Designing a minibinder for a hemerythrin domain

A phenylalanine sits on the helical surface of our target, a hemerythrin domain-containing protein, with leucines and glycines nearby and charged side chains around them.

The target sequence is: MSRTIERLQADHREFLRVLAHMESAMDNCLQGEEIDRPLMREFVEYCSGHADTFHHPLEDQLFRCLLARDPQLAPVIRRLEQEHLELRWATRDLREMLDEMQARELVRRDRFLEAMGEYLGLYFHHIQSEEKELFIHARRLLTAEDNTWLDGWLNQAPETNFGHSEALPRLGAVIQAEA

We begin with this 94-residue minibinder: MSELERQLDEVDREIIRFLRENKRDRPDRPDVIDPDDISLSDYFEAFDESVLDYLEPNIASYLMYAYGLSLENMREARRLVREFKRIFRRRRRQ

Co-folded model of the target and the binder:
Amino acid sequence: MSRTIERLQADHREFLRVLAHMESAMDNCLQGEEIDRPLMREFVEYCSGHADTFHHPLEDQLFRCLLARDPQLAPVIRRLEQEHLELRWATRDLREMLDEMQARELVRRDRFLEAMGEYLGLYFHHIQSEEKELFIHARRLLTAEDNTWLDGWLNQAPETNFGHSEALPRLGAVIQAEA
Amino acid sequence: MSELERQLDEVDREIIRFLRENKRDRPDRPDVIDPDDISLSDYFEAFDESVLDYLEPNIASYLMYAYGLSLENMREARRLVREFKRIFRRRRRQ
């Protein structure tokens, strides 16, 4: 298995930890706690700064390789590429809601929590679909040449803030818990 | 069929019934799964042991998304998924 696929699966394990942490934070709000706005801001920045600019572009290269090996995957790959766009739009929407939410606007609080819960679910479904419908095929379908290509692309990819957890003081511990 | 497998099937049936009773009417969403087709085993079998503790809240968020559950009903769905996780781990250790 290539270094790229191992990196993507490690990213998915990290995403699942972050998503679970955010769901727990939302559950606390159901119990009456105030929204931790700095935490919500870090989550939005994590998604836009890591997922949209590093993880999804790397997955798109994997999708090209899988499609070349099995054209029957085209409908699944098209759907997952579209989901990358939808997640990016949803991240922007959450940021706007967070920017507009003031301590005095209780209706926006409830609207934000509902949108956040739907976002977490969309993200989880997306990750599971990739693991269940595409990554399971990678060992069987990808050639040694494909894996070398993907690892070369990974080596040339732009560095992101994802590896600098100092920008995320609240989420950094959750991100690093696996190691 | 083992005792633990029967218990897992029972929780799967319970979550399906819960979803039918508590889903909201929503605009058609392309990839929404029919409640009758929910299989918690499929979700748990897709991932290794290192992330099983994170599946409970993630599945609950997905069910809220797919079926328009209230936040309160998402909490009950989460409880059912937690019960499934407990039984699933016992079966996996056998």

That phenylalanine is the target's Phe124, and the binder's third helix lies against it. Each step makes one or two swaps in the parent sequence, meaning the best design so far. All structures and binding outcomes here are computed predictions, and none comes from an experiment.

1. Would a variant with isoleucine in place of Tyr43, in the binder's second helix, bind the target better or worse than the starting design? Better, by prediction, and this becomes the parent sequence. The tyrosine rests against the target's Phe124 and Gln128, whereas isoleucine only grazes Gln128. The binder's Phe47 now reaches Phe124, so the smaller side chain may leave room for the two rings to meet.

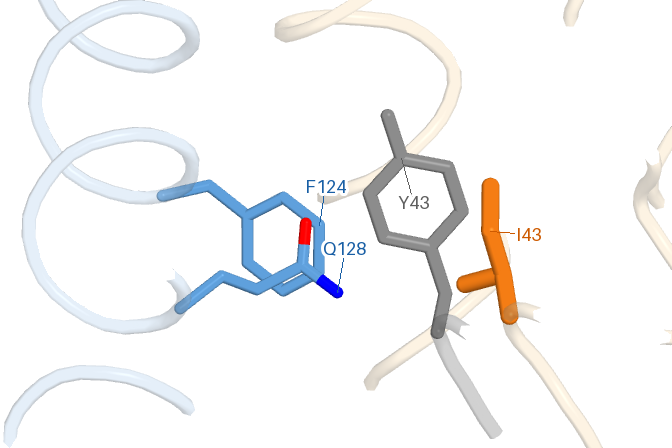
Isoleucine in place of Tyr43 beside target Phe124 and Gln128, with the old side chain gray, the new orange and the target's residues blue. Each close-up shows one of several predicted models, with close polar atoms joined by dashes; some don't hold up in repeat predictions, and the text doesn't count them.

2. Would isoleucine in place of Phe47, with phenylalanine in place of Tyr65, give a stronger or a weaker candidate? Much weaker, the prediction says. In the parent sequence, loop residue Phe47 touches the target's Leu16, Phe124 and Gln128, while Tyr65 in the third helix covers the target's Glu118, Gly121 and Leu122. The binder shifts, and neither replacement keeps a lasting contact. Either the lost ring or the lost hydroxyl could be responsible.

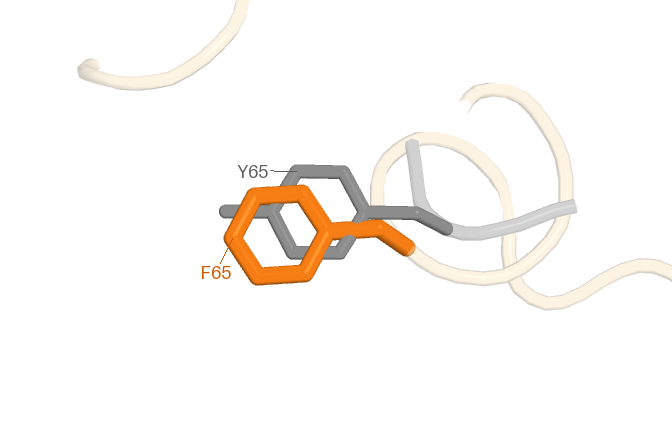
Phenylalanine in place of Tyr65, with the old binder overlaid on the new pose and no target residue near enough to draw.

3. With tryptophan in place of Val51 and glutamate in place of Met64, how does the binder compare? It is predicted to bind far worse. Val51, in a loop, ordinarily meets the target's Arg13 and Leu16, and Met64, in the third helix, lies over the target's Gly117. The variant cannot be placed reliably, so both added bulk and added charge remain suspects.

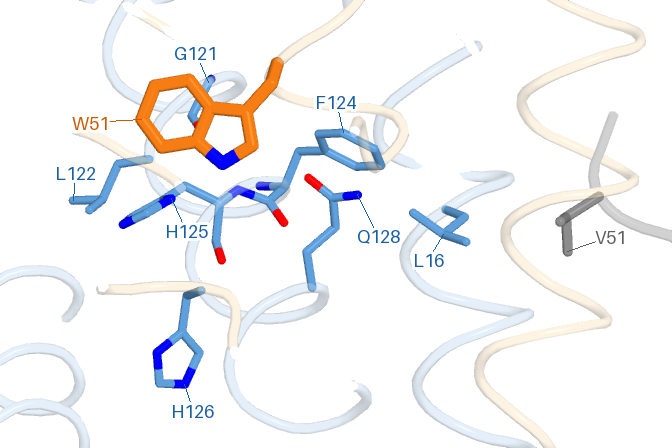
Tryptophan in place of Val51, overlaid on the parent's pose, with target residues including Leu16, Phe124 and His125.

4. With alanine in place of Ser61, would the design bind better or worse than the parent sequence? Far worse, as computed. This third-helix serine sits against the target's Leu120, and without its hydroxyl no dependable binding arrangement emerges. Alanine usually suits both a helix and a leucine neighbor, so that contact does not explain the loss.

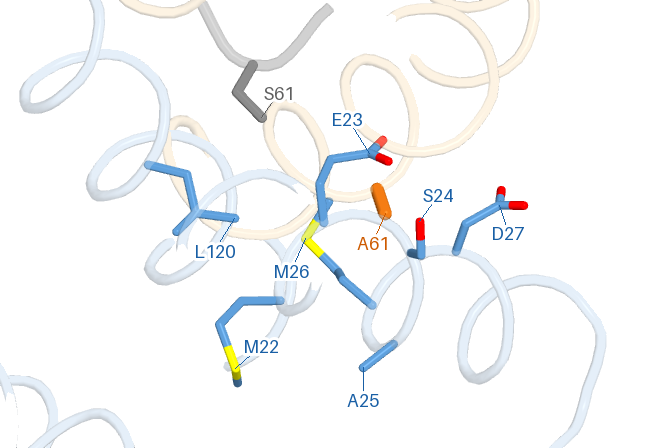
Alanine in place of Ser61, overlaid on the parent's pose near target Glu23, Met26 and Leu120.

5. Is the candidate stronger or weaker with leucine in place of Phe47 and glutamate in place of Tyr65? Much weaker in the model, with no clear position on the target. Leucine removes the ring that meets the target's Phe124, and glutamate would bring negative charge toward the target's Glu118. Both are plausible costs, but we cannot separate them.

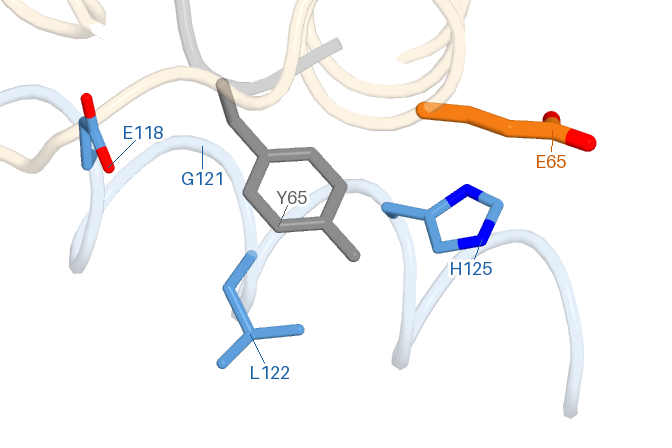
Glutamate in place of Tyr65, overlaid on the parent's pose near target Glu118, Gly121, Leu122 and His125.

6. Given tryptophan in place of Tyr62 and asparagine in place of Arg78, how does binding compare? It is expected to be far worse, and the binder's placement becomes uncertain. Tyr62 in the third helix lies against the target's Phe124 and His125, where tryptophan may be too large. Arg78 in the fourth helix forms salt bridges with the target's Glu23 and Asp27, which neutral asparagine cannot make.

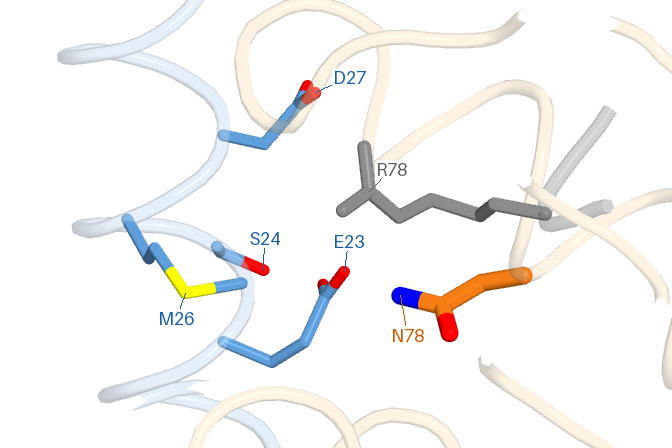
Asparagine in place of Arg78, overlaid on the parent's pose near target Glu23 and Asp27.

7. Would a variant with proline in place of Asn58 and lysine in place of Met64 bind better or worse? Far worse, by prediction, with no trustworthy fit. Asn58 hydrogen bonds to the backbone of the target's Leu16 and touches its Phe124. Proline cannot donate that bond and may distort the third helix, while lysine puts a charge where methionine covers the target's Gly117.

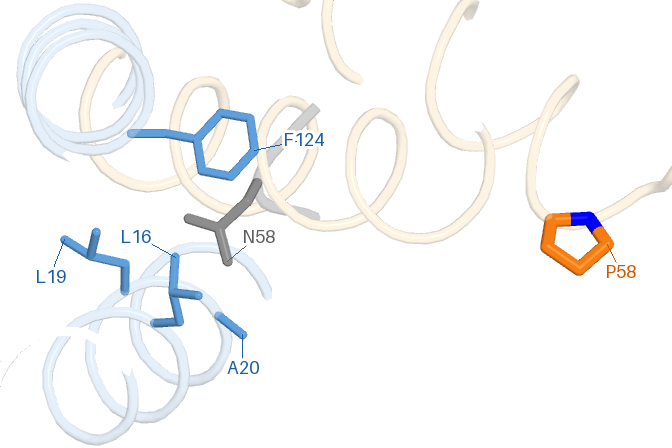
Proline in place of Asn58, overlaid on the parent's pose near target Leu16, Leu19, Ala20 and Phe124.

8. Does glutamate in place of Met64, on its own, give a stronger or a weaker candidate? Much weaker, the calculation suggests, and it finds no convincing placement. Methionine's partner, the target's Gly117, lies between Glu114 and Glu118, which probably repel another acid. This swap could therefore account for step 3, leaving the tryptophan there unjudged.

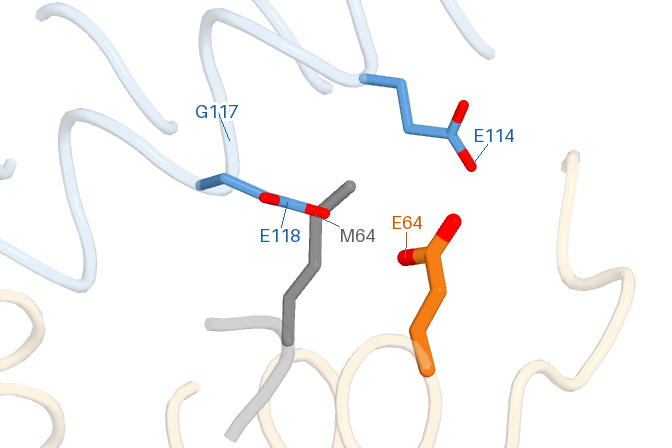
Glutamate in place of Met64, overlaid on the parent's pose near target Glu114, Gly117 and Glu118.

9. With proline in place of Ala46 and leucine in place of Pro57, how does the binder fare? Its predicted binding is worse. Loop position 46 still touches the target's Lys132, and position 57 in the third helix still meets the target's Ala20 and Glu23. The binder gains a salt bridge from Arg24 to target Glu118 and a hydrogen bond from Asn58 to the backbone of target Ala20. However, its Phe47 leaves target Phe124 and its Tyr65 leaves Glu118, losses that perhaps outweigh those gains.

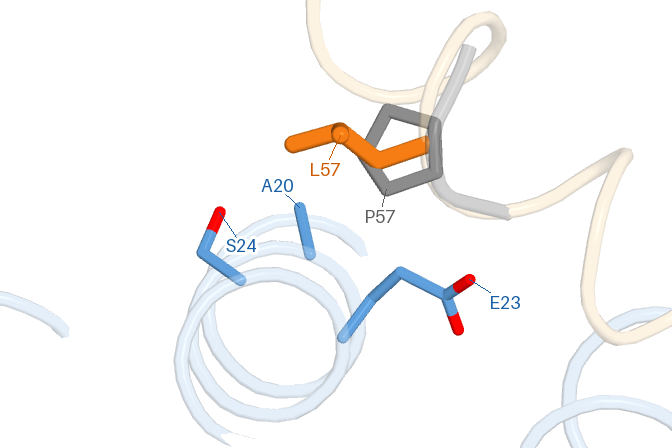
Leucine in place of Pro57 beside target Ala20, Glu23 and Ser24.

10. Would a design carrying tryptophan in place of Tyr62 and asparagine in place of Leu69 bind the target better or worse than the parent sequence? Far worse, as modelled, leaving the complex poorly defined. Leu69 is a loop residue with no consistent target contact. Suspicion falls on the tryptophan shared with step 6, which may crowd the target's Phe124 and His125, though neither step isolates it.

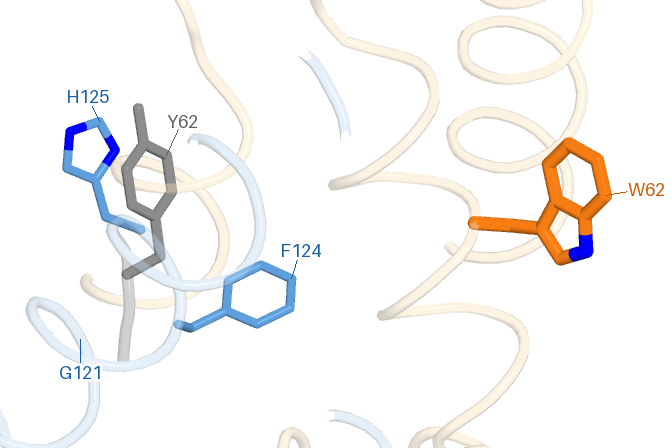
Tryptophan in place of Tyr62, overlaid on the parent's pose near target Gly121, Phe124 and His125.

11. Do proline in place of Ile59 and aspartate in place of Tyr65 strengthen or weaken the candidate? They weaken it greatly in the prediction, and no reliable fit appears. Ile59 touches the target's Phe124 from the third helix, which proline could disrupt. Aspartate trades a broad ring for a short acid beside the target's Glu118, echoing step 5.

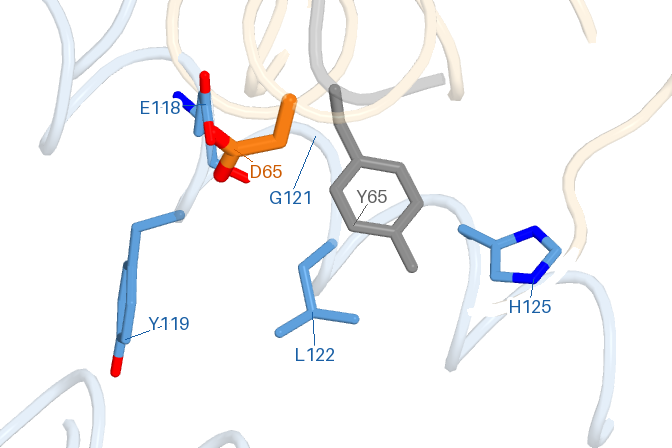
Aspartate in place of Tyr65, overlaid on the parent's pose near target Glu118, Gly121 and Leu122.

12. With phenylalanine in place of Asn58 and valine in place of Ser61, how does binding compare? It is computed to be far worse, with the binder's position unresolved. Two small polar residues become larger and hydrophobic. Phenylalanine cannot reproduce the hydrogen bond to the target's Leu16, and branched valine may fit poorly against its Leu120.

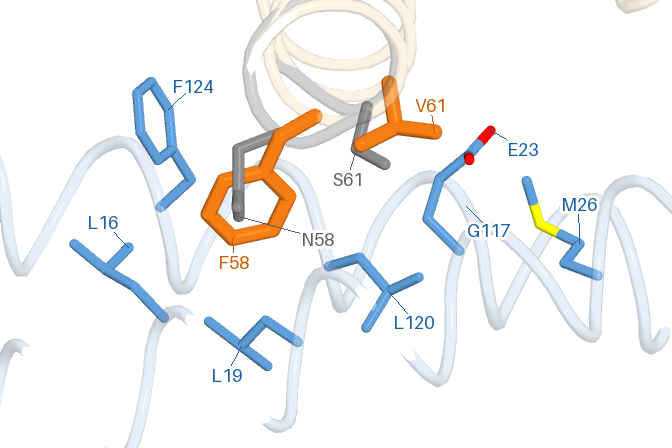
Phenylalanine in place of Asn58 and valine in place of Ser61, with target residues including Leu16, Leu120 and Phe124.

13. With tyrosine in place of Met64 and tryptophan in place of Tyr65, would the variant bind the target better or worse? Better, by prediction, and both swaps enter the parent sequence. Tyr64 keeps methionine's contact with the target's Gly117, adds Glu118 and hydrogen bonds to the backbone of Glu114. Trp65 retains the target's Glu118, Gly121 and Leu122 and extends to His125. Glycines leave shallow hollows on a helix that broad rings may fill well, although neither swap can claim the gain alone.

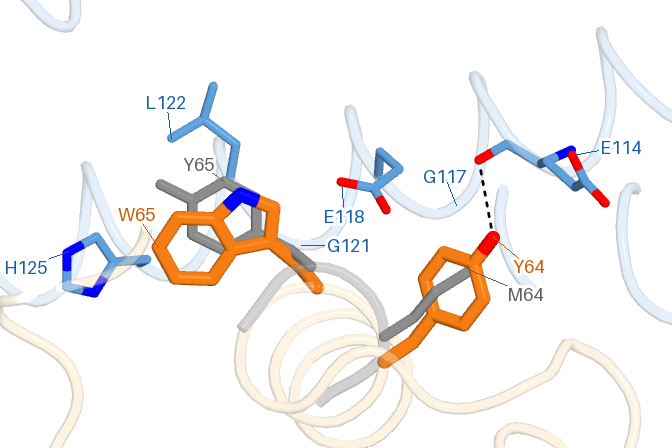
Tyrosine in place of Met64 and tryptophan in place of Tyr65 beside target Glu114, Gly117, Glu118, Gly121, Leu122 and His125.

14. Would proline in place of Ala46, with alanine in place of Ile59, give a stronger or a weaker candidate? Stronger, the model suggests, and both carry forward. Ala46 only brushes the target's Lys132, whereas proline settles against it and Glu131. Position 59 largely gives up the target's Phe124. Meanwhile, the binder's Asp42 and Ile43 gain backbone hydrogen bonds to target Gln128, and its Phe47 reaches target Ile127. Proline may stiffen the loop while alanine makes room, but step 9 shows that this proline guarantees no gain.

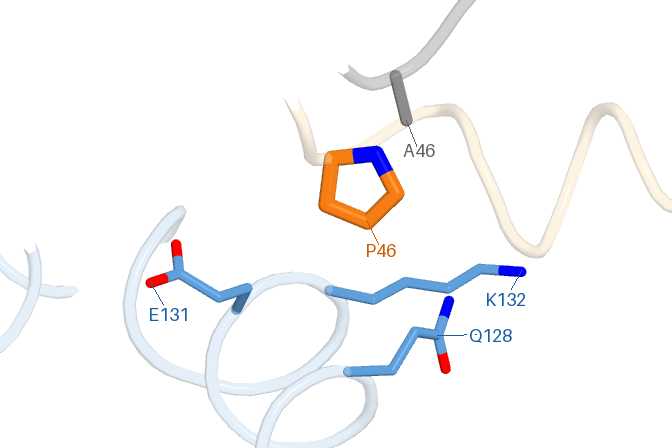
Proline in place of Ala46 beside target Gln128, Glu131 and Lys132.

15. With tyrosine in place of Asp31 and lysine in place of Met74, how does the binder compare? It is predicted to bind far worse and has no assured placement. Loop residue Asp31 sits near the like charge of the target's Glu83, but also forms a salt bridge with its Arg79, so tyrosine would remove an attraction along with a repulsion. Met74 in the fourth helix meets the target's Glu23 and Met26, where lysine might suit the acid yet sacrifice hydrophobic packing.

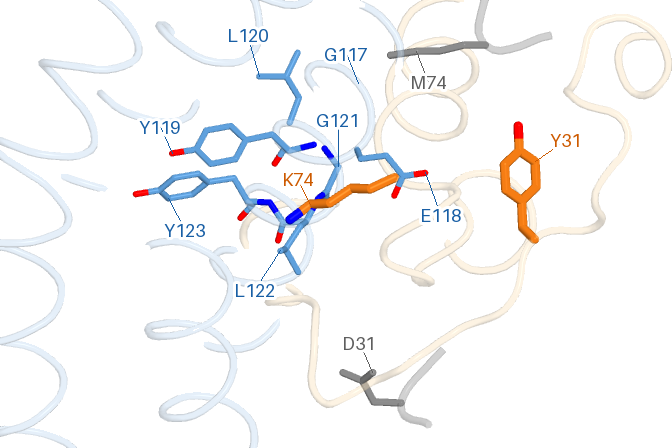
Tyrosine in place of Asp31 and lysine in place of Met74, overlaid on the parent's pose, with target Gly117 through Tyr123.

16. Would a variant with histidine in place of Asn58 and methionine in place of Tyr64 bind better or worse than the parent sequence? Far worse, as computed. Histidine keeps the bond to the target's Leu16, touches its Leu19 and Ala20, and adds a hydrogen bond to its Glu23. Methionine loses the backbone bond to target Glu114 and the contact with Glu118. The binder also loses links from Arg29, Asp42 and Pro46 to the target's Glu118, Gln128 and Glu131, respectively. Extra contacts at one position apparently need not repay losses elsewhere.

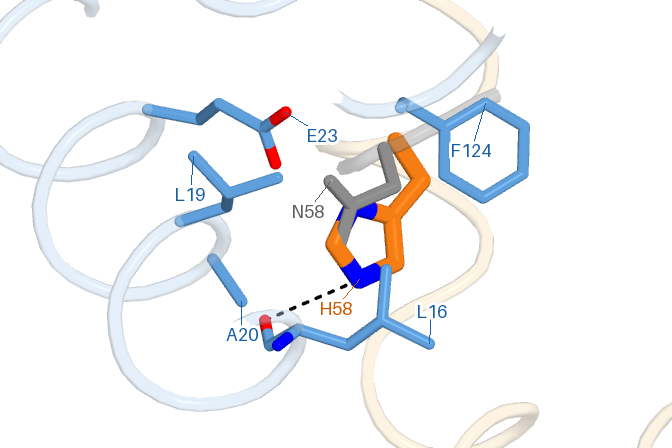
Histidine in place of Asn58 beside target Leu16, Leu19, Ala20, Glu23 and Phe124.

17. Is the candidate stronger or weaker with tyrosine in place of Arg26 and asparagine in place of Ser61? Weaker, by prediction, so the parent sequence stands. Loop position 26 loses its salt bridge to the target's Glu118. Asn61 exchanges the target's Leu120 for contact with Glu23 and a hydrogen bond to the Gly117 backbone. The binder's Asp42 gains a salt bridge to target Lys132, but its Asp31 loses the one to target Arg79. Either swap could drive the decline.

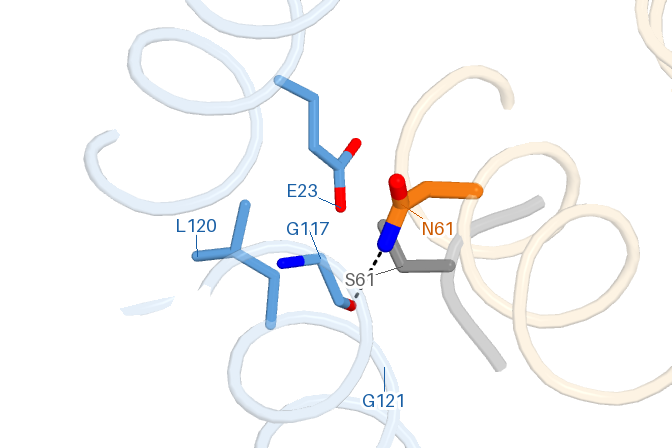
Asparagine in place of Ser61 beside target Glu23, Gly117, Leu120 and Gly121.

The best design comes from step 14 and carries Ile43, Pro46, Ala59, Tyr64 and Trp65. It is predicted to bind far better than the start, with a confidently modelled interface.

Its sequence is: MSELERQLDEVDREIIRFLRENKRDRPDRPDVIDPDDISLSDIFEPFDESVLDYLEPNAASYLYWAYGLSLENMREARRLVREFKRIFRRRRRQ

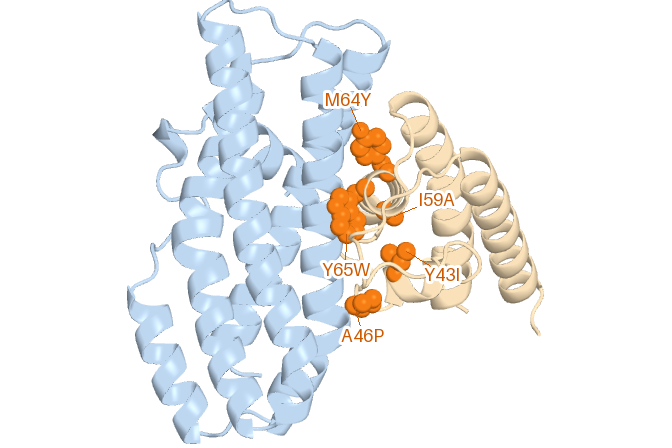
The whole final complex, with the target pale blue, the binder pale orange and side chains that differ from the start as orange spheres.

So what does this target want? Around its Phe124, the predictions favor a binder with aromatic Phe47 and Tyr62 and a smaller hydrophobic residue at 43. Over the target's Gly117 and Gly121 they favor broad rings, here Tyr64 and Trp65 together. Pro46 and Ala59 are likewise favored as a pair. At the binder's center, they favor keeping small polar residues: Ser61, and Asn58 with its bond to the target's backbone. At the edges, the preferred design retains Met74, Asp31, and arginines facing the target's Glu23, Asp27 and Glu118.

The predictions argue most clearly against glutamate at binder position 64 and alanine at 61. On the less direct evidence of paired swaps, they also discourage acids at 65, tryptophan at 62, losing the ring at 47, replacing Asn58, and proline at 59.